# A minibinder for a DUF1330 domain-containing protein

The target is a DUF1330 domain-containing protein.

Target sequence: MNMKKAYWVGIVNVKNHDEYKKYTDIAGPALIAAGAKILSRGGKIVNLEGKEMNRLVVIEFPSMKHAETFYHSNEYKKGHKYLNDEVADRFLNIAEGIN

Starting binder sequence: MKISKEFFDALVELFAFLNYDVSDETIEDLLLKMAKRFYDDEKEAKKLAKYFKKVYKEILKVAKKKKFKSFEEKREFMRKALEKVQKQ

In silico complex, binder last:
């Protein structure tokens, strides 16, 4: 059975860089261990429309279920405890890919 | 210890992403989760996780002293270090 890929998209305005780093230091290795593929992270951003954000993350998972499972995993939650509205404004979504 | 090319490549990525101050327990837990993606035998996955935690700690002794200009340079360092271990 071929499952469609899933895309984890984070659109973020980092306000407290020290606390945000604690989150990414834990979340990054956890993503790799879970089998995710990082497509964009920490590169140049061009803000074309809408609210300006200073970080954009695109990560591919093997399926929607893999991405949802990762979000609820203990490994991710260990990092997520450093993430709140004082640390970063953020939109975080998982979207099913077309293939 | 023989491992698949796919697991080797995943090890390179994980070693490059790990922060140097991550605890031994966390490193072993992540390696175990990763190994289970490639190996069905849980005893074998546990052996691999313990082994590569030790390998990472040895590589880290050298990596700490280096200043990498980019993530790609760090990844290549980790790849070469892992290649040396696999030749023994």
């Amino acid at each position: 059975m071929n499952m469609k890929k899933a895309y984890w998209v984070g659109i973020v305005n980092v306000k407290n860089h020290d606390e945000y780093k604690k989150y990414t230091d834990i979340a990054g290795p956890a993503l790799i261990a879970a089998g995710a593929k990082i497509l964009s992270r920490g590169g140049k951003i061009v803000n074309l429309e809408g609210k300006e954000m200073n970080r954009l993350v695109v990560i591919e998972f093997p399926s929607m279920k893999h991405a949802e499972t990762f979000y609820h995993s203990n490994e991710y939650k260990k990092g997520h405890k450093y993430l709140n509205d004082e640390v970063a404004d953020r939109f975080l979504n998982i979207a099913e890919g077309i293939n | 210890m023989k491992i698949s090319k796919e697991f080797f490549d995943a090890l390179v990525e994980l070693f490059a992403f790990l922060n140097y101050d991550v605890s031994d327990e966390t490193i072993e837990d992540l390696l175990l989760k990763m190994a289970k993606r490639f190996y069905d035998d849980e005893k074998e996955a546990k052996k691999l996780a313990k082994y590569f935690k030790k390998v990472y700690k040895e590589i880290l002794k050298v990596a700490k002293k280096k200043k990498f200009k980019s993530f790609e340079e760090k990844r290549e360092f980790m790849r070469k270090a892992l290649e040396k271990v696999q030749k023994q």

Every structure and every verdict on binding here comes from a computed prediction of the interface, not from measurement.

## The binder's second helix

Trial 1 changes Asp29 to Trp in the second helix of the starting binder, which serves as the template, the best design so far. Predicted affinity decreases, and the substitution is dropped. Asp29 only grazes target Lys78, yet with tryptophan the binder has no reliably modelled position. Exchanging a small acid for a bulky ring beside a lysine may be unfavorable, though so faint a contact explains little.

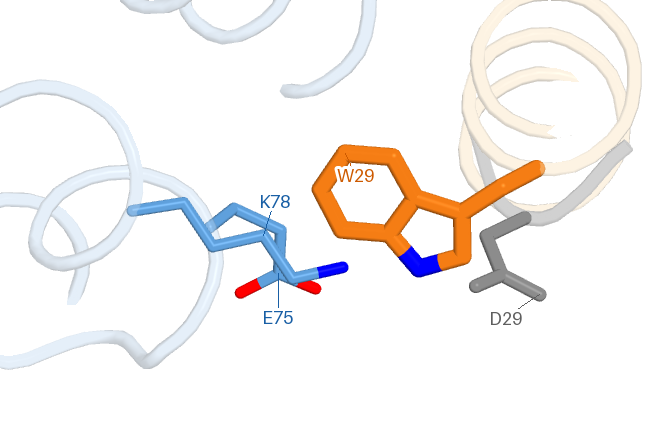
Binder Asp29 to Trp near target Glu75 and Lys78, with the old side chain in gray, the new one in orange and target residues in blue. The close-ups each come from a single predicted structure, whose polar contacts are dashed; the description keeps to bonds found in a majority of the models.

Trial 2, Met34 to Lys in the same helix, is predicted to be very harmful, so the template stands. Methionine rests against target Ala33, whereas the lysine variant cannot be placed with confidence. A likely reason is that the methyl group of alanine offers nothing to compensate a charge brought up against it.

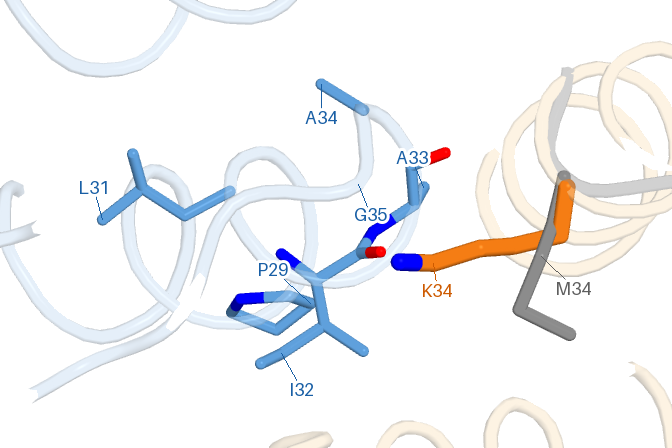
Binder Met34 to Lys, overlaid on the template's pose, with target Pro29 and Leu31 through Gly35.

## The first helix

In trial 3, Leu14 to Val in the binder's first helix sharply decreases predicted affinity, and leucine stays. Leu14 lies against the ring of target Pro29, while the variant finds no convincing bound arrangement. Valine is also nonpolar, but it is shorter and branches next to the backbone, so it may both fall short of the proline and suit the helix less well.

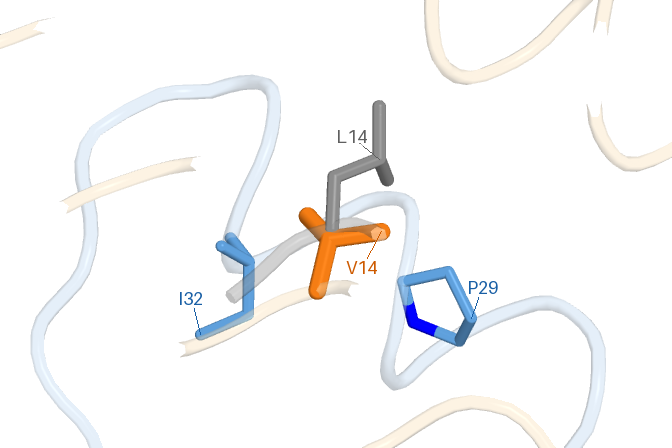
Binder Leu14 to Val beside target Pro29 and Ile32.

Trial 4 changes Phe17 to Glu at the end of this helix. Predicted affinity increases greatly, and the variant becomes the template. Phenylalanine touches target Gly28, Pro29, Ile32 and Ile38. Glutamate gives up Ile38, keeps the others and forms a salt bridge with target Arg41. Its methylene groups apparently supply enough nonpolar contact, while its carboxylate answers a positive charge at the edge of the patch.

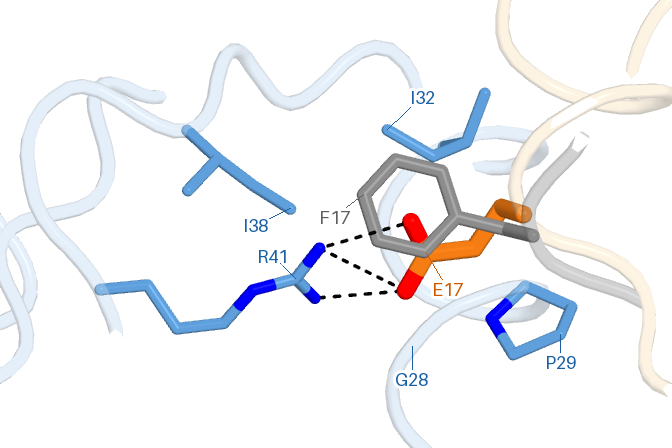
Binder Phe17 to Glu among target Gly28, Pro29, Ile32, Ile38 and Arg41.

Leu14 to Phe, in trial 5, is predicted to be harmless but brings no gain, so the template keeps leucine. Leu14 now meets both Pro29 and Ile32 of the target, and phenylalanine meets the same residues. In this template there seems to be room for the larger ring, although it finds no new partner.

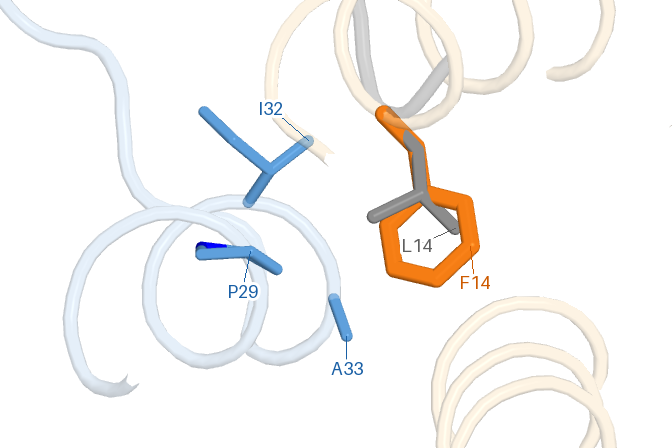
Binder Leu14 to Phe with target Pro29, Ile32 and Ala33.

Trial 6 combines Ala10 to Gly, Glu13 to Arg and Leu14 to Val in the first helix with Asn19 to Leu in the following loop. The set is predicted to be very harmful and is discarded. In the template, Ala10 and Glu13 brush target Ile32, Asn19 brushes target Lys21 and Asp25, and Leu14 makes the firmer contact with target Pro29 and Ile32. The variant has no dependable placement. Val14 is a suspect after trial 3, and glycine tends to loosen helices, but the effects cannot be separated.

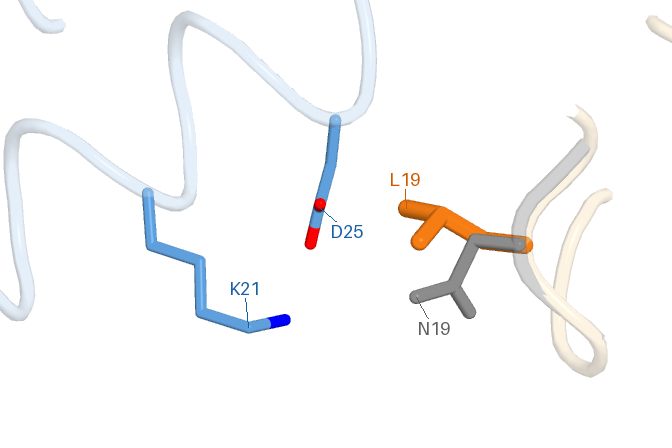
Binder Asn19 to Leu, overlaid on the template's pose, near target Lys21 and Asp25.

## The loop and its neighbors

Trial 7 changes Leu18 to Phe in the binder's loop and is predicted to be helpful, so Phe18 enters the template. Both side chains sit against target Pro29. With the partner unchanged, the gain may come from a better fit, since the flat face of an aromatic ring often pairs well with the ring hydrogens of proline.

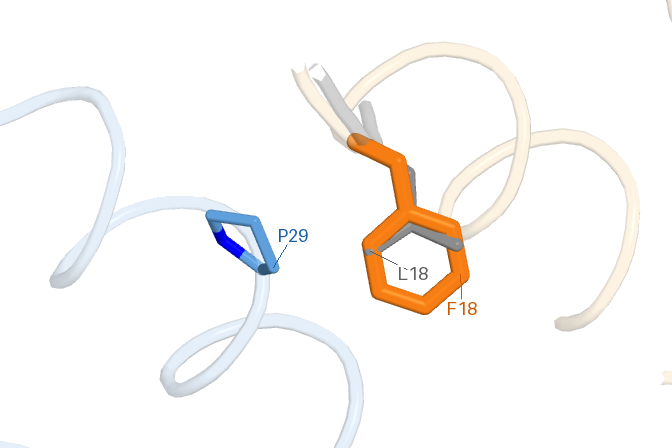
Binder Leu18 to Phe beside target Pro29.

Trial 8 brings together Glu17 to His, Phe18 to Asn, Asn19 to His and, in the fourth helix, Phe71 to Met. Predicted affinity decreases steeply, and none is kept. In the template, Glu17 pairs with target Arg41, Phe18 covers target Pro29, Asn19 hydrogen-bonds to the backbone of target Asp25, and Phe71 just reaches target Arg41. No trustworthy complex emerges for the variant. Losing both the acid and the ring at position 18 is a plausible cause, though neither loss is isolated here.

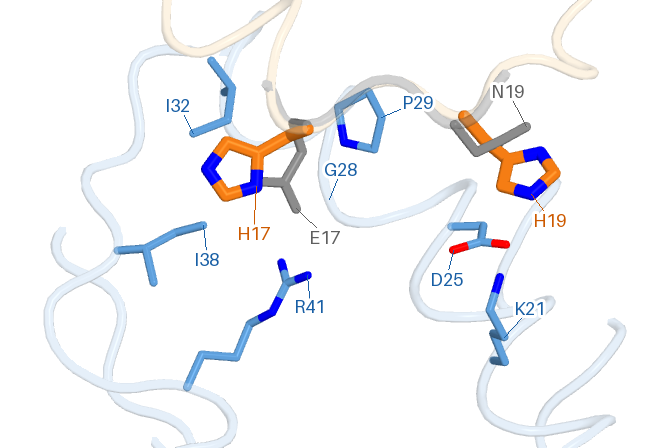
Binder Glu17 to His and Asn19 to His with target Lys21, Asp25, Gly28, Pro29, Ile32, Ile38 and Arg41.

With Val22 to Leu in the loop, trial 9 leaves predicted affinity about the same, and the template is retained. Valine has no lasting contact with the target. The longer leucine reaches target Pro29, and binder Leu30 also picks up target Glu75. Added contacts evidently need not improve the prediction.

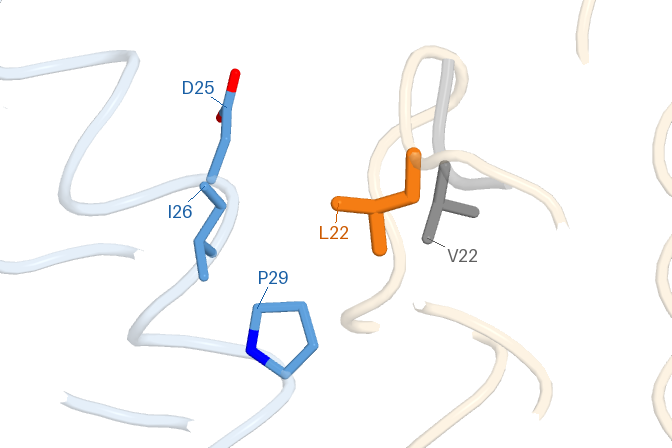
Binder Val22 to Leu near target Asp25, Ile26 and Pro29.

Trial 10, Glu17 to Thr, is predicted to be very harmful, and glutamate remains. Threonine still touches target Gly28, Pro29 and Ile32, but the salt bridge to target Arg41 is gone. Phenylalanine and threonine both cover this patch and both fare far worse than glutamate, which points to the charge pair as the main contribution of position 17.

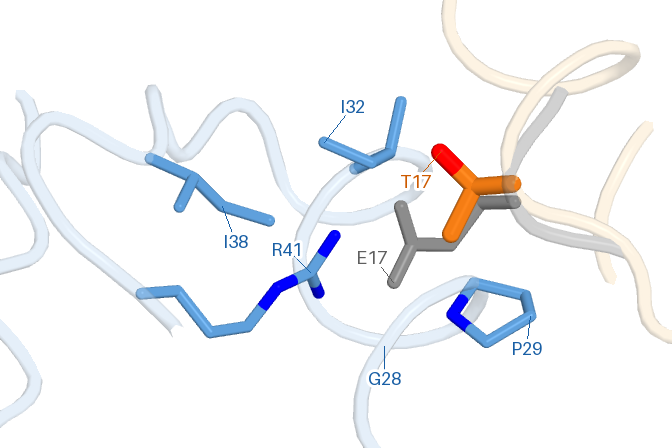
Binder Glu17 to Thr among target Gly28, Pro29, Ile32, Ile38 and Arg41.

Trial 11 tries Leu14 to Phe on the present template. A large decrease in predicted affinity follows, and leucine is kept. Either residue contacts target Pro29 and Ile32, and binder Asn19 even gains a hydrogen bond to target Asp25, so the contacts do not explain the loss. However, this template differs from that of trial 5 only by Phe18. Two neighboring rings may crowd each other over target Pro29, where one ring and a leucine fit.

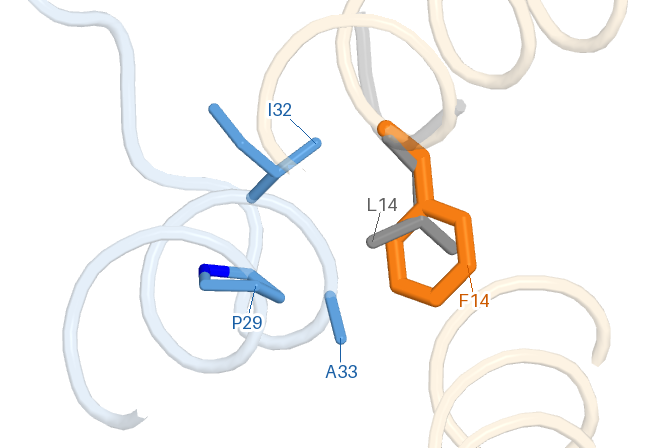
Binder Leu14 to Phe alongside target Pro29, Ile32 and Ala33.

In trial 12, Asn19 to Glu is predicted to be harmless, with no advantage to carry forward. Glutamate stays against target Asp25 but loses the hydrogen bond that asparagine makes to its backbone. It forms a salt bridge with target Lys21 while bringing its negative charge close to that same aspartate. The gains and costs probably cancel.

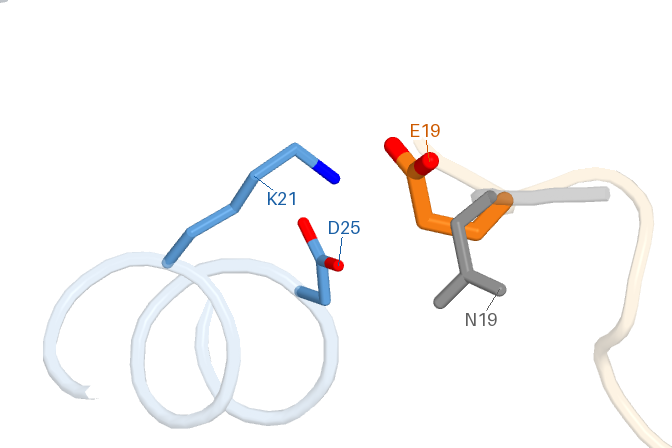
Binder Asn19 to Glu with target Lys21 and Asp25.

Trial 13 spans the loop and both flanking helices with Leu14 to Asn, Phe18 to Lys, Leu30 to Val and Arg37 to Tyr. Predicted affinity decreases greatly, leaving the template as it is. Before the change, Leu14 and Phe18 share target Pro29, Leu30 lies across target Pro29, Ala30 and Ala33, and Arg37 leans on target Ala34 and Gly35. Afterward the binder's position is uncertain. Stripping nonpolar cover from the proline could account for this, although no single substitution can be blamed.

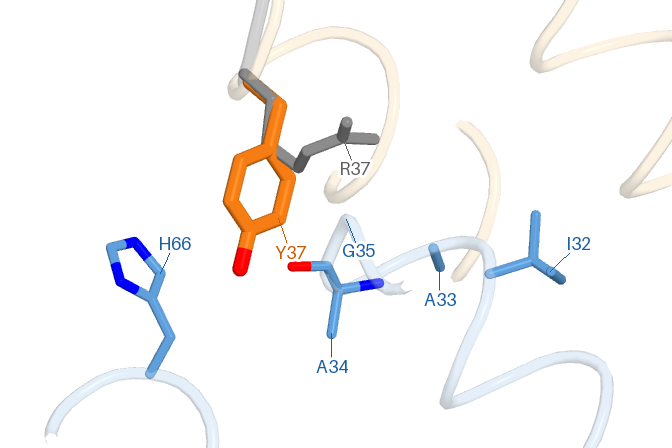
Binder Arg37 to Tyr, overlaid on the template's pose, with target Ile32 through Gly35 and His66.

Asn19 to Pro, in trial 14, increases predicted affinity and joins the template. Proline keeps the contact with target Asp25 but lacks the hydrogen bond to its backbone, and binder Asp21 now lies near the like charge of that aspartate. These contacts do not account for the gain. One possibility is that proline, by restricting the backbone, holds the loop in a shape suited to the target.

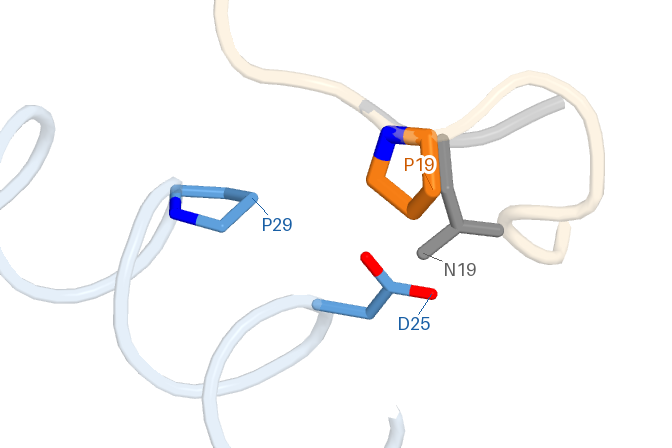
Binder Asn19 to Pro near target Asp25 and Pro29.

## The faces of the two helices

Trial 15 changes Thr26 to Ile, Lys33 to Leu and Met34 to Ser in the binder's second helix, and Tyr51 to His in its third. Together they are predicted to be helpful, and all four pass into the template. Binder Ile26 reaches target Ile26, where threonine makes no stable contact. Leu33 gives up the lysine's salt bridge to target Glu75 but still touches that residue and adds target Ala33 and Ala34. Ser34, like methionine, meets target Ala33, and position 51 has no steady partner on the target before or after.

Elsewhere, binder Leu14 gains target Ala33, binder Leu30 gains target Glu75, and binder Asp29 forms a salt bridge with target Lys78. Broader nonpolar contact may seat the helix better, but the credit belongs to the group. The tolerance of serine here suggests that trial 2 reflects a difficulty with lysine more than a need for methionine.

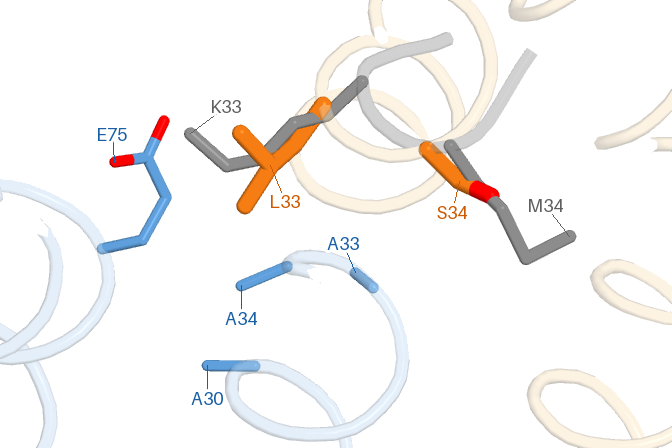
Binder Lys33 to Leu and Met34 to Ser with target Ala30, Ala33, Ala34 and Glu75.

Trial 16 applies Glu13 to Lys, Leu14 to Asn, Glu17 to Gln and Phe18 to Tyr. The combination is predicted to be very harmful and is set aside. Glu13 only skims target Ile32, but the other three template residues gather around target Pro29, and the variant has no well-defined binding mode. Glutamine lacks the charge to pair with target Arg41, and asparagine puts a polar group where Leu14 covers target Pro29, Ile32 and Ala33. Either could contribute, and the effect of tyrosine alone is unknown.

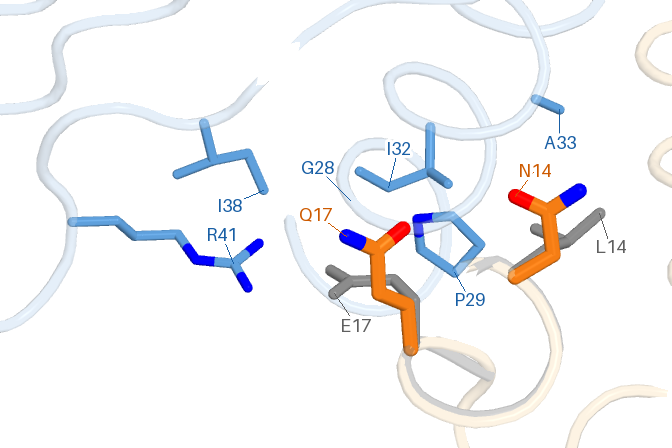
Binder Glu17 to Gln and Leu14 to Asn, overlaid on the template's pose, with target Gly28, Pro29, Ile32, Ala33, Ile38 and Arg41.

In trial 17, the binder takes Glu13 to Met in its first helix and Glu25 to Asp, Leu33 to Asn and Arg37 to Thr in its second. Predicted affinity decreases sharply, and the template holds. Met13 settles against target Ile32 more fully than glutamate does, but position 25 loses its faint touch on target Lys78. Asn33 keeps target Ala33 while losing target Ala34 and Glu75, and Thr37 merely grazes target Ala33 instead of covering target Ala34 and Gly35.

The contact between the two Ile26 residues and the bridge from binder Asp29 to target Lys78 also vanish, as does the close approach of binder Asp21 to target Asp25. The pattern suggests that the second helix loosens along its length, without showing which substitution is responsible.

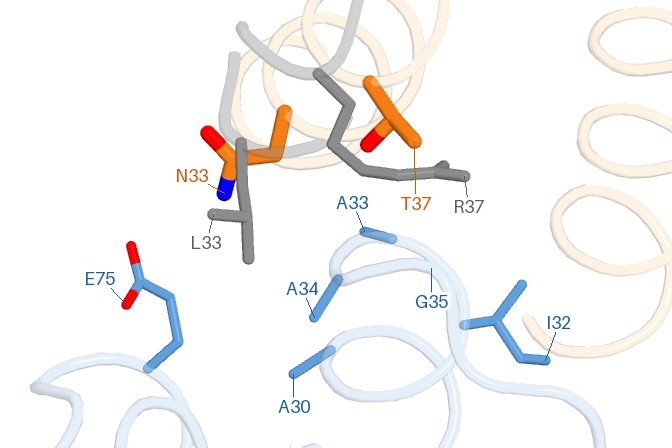
Binder Leu33 to Asn and Arg37 to Thr with target Ala30, Ile32 through Gly35 and Glu75.

## The interface as a whole

The best design is the template from trial 15, carrying Phe17 to Glu, Leu18 to Phe, Asn19 to Pro, Thr26 to Ile, Lys33 to Leu, Met34 to Ser and Tyr51 to His. Its predicted affinity is far above that of the starting binder, and its interface is modelled with confidence.

Final binder sequence: MKISKEFFDALVELFAEFPYDVSDEIIEDLLLLSAKRFYDDEKEAKKLAKHFKKVYKEILKVAKKKKFKSFEEKREFMRKALEKVQKQ

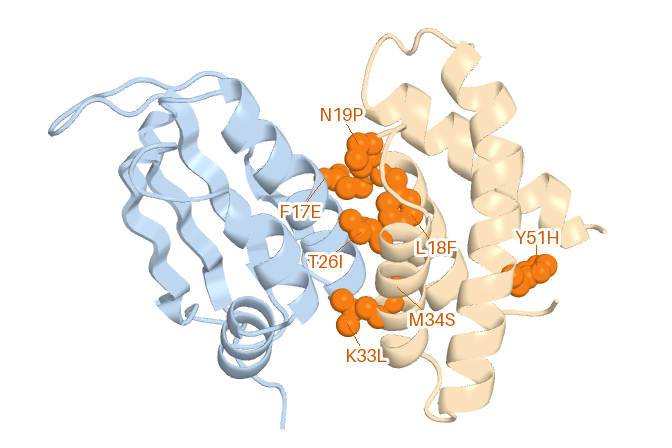
The whole final complex, with the target in pale blue, the binder in pale orange and side chains that differ from the start as orange spheres.

The predictions favor nonpolar cover for the target helix around Pro29, Ile32 and Ala33, with salt bridges at the margins. Binder Leu14, Phe18 and Leu30 form the center of that cover. Position 17 is best served by glutamate, which lies on the same patch and reaches target Arg41. In the loop, proline is favored at position 19, perhaps for its rigidity.

Along the binder's second helix, the favored arrangement has nonpolar Ile26 and Leu33 with a small Ser34, although these are supported only as a group. Asp29 pairs with target Lys78, and the long side chain of Arg37 lies over target Ala34 and Gly35.

On the binder, the predictions argue against removing the acid at position 17, shortening Leu14 to valine, placing lysine at 34 or tryptophan at 29, and using phenylalanine at both 14 and 18. Combinations that put polar residues at 14, 18 or 33 also fare poorly. A substitution tolerated in one template can be costly in the next, so each side chain has to suit its neighbors in the binder as well as the target.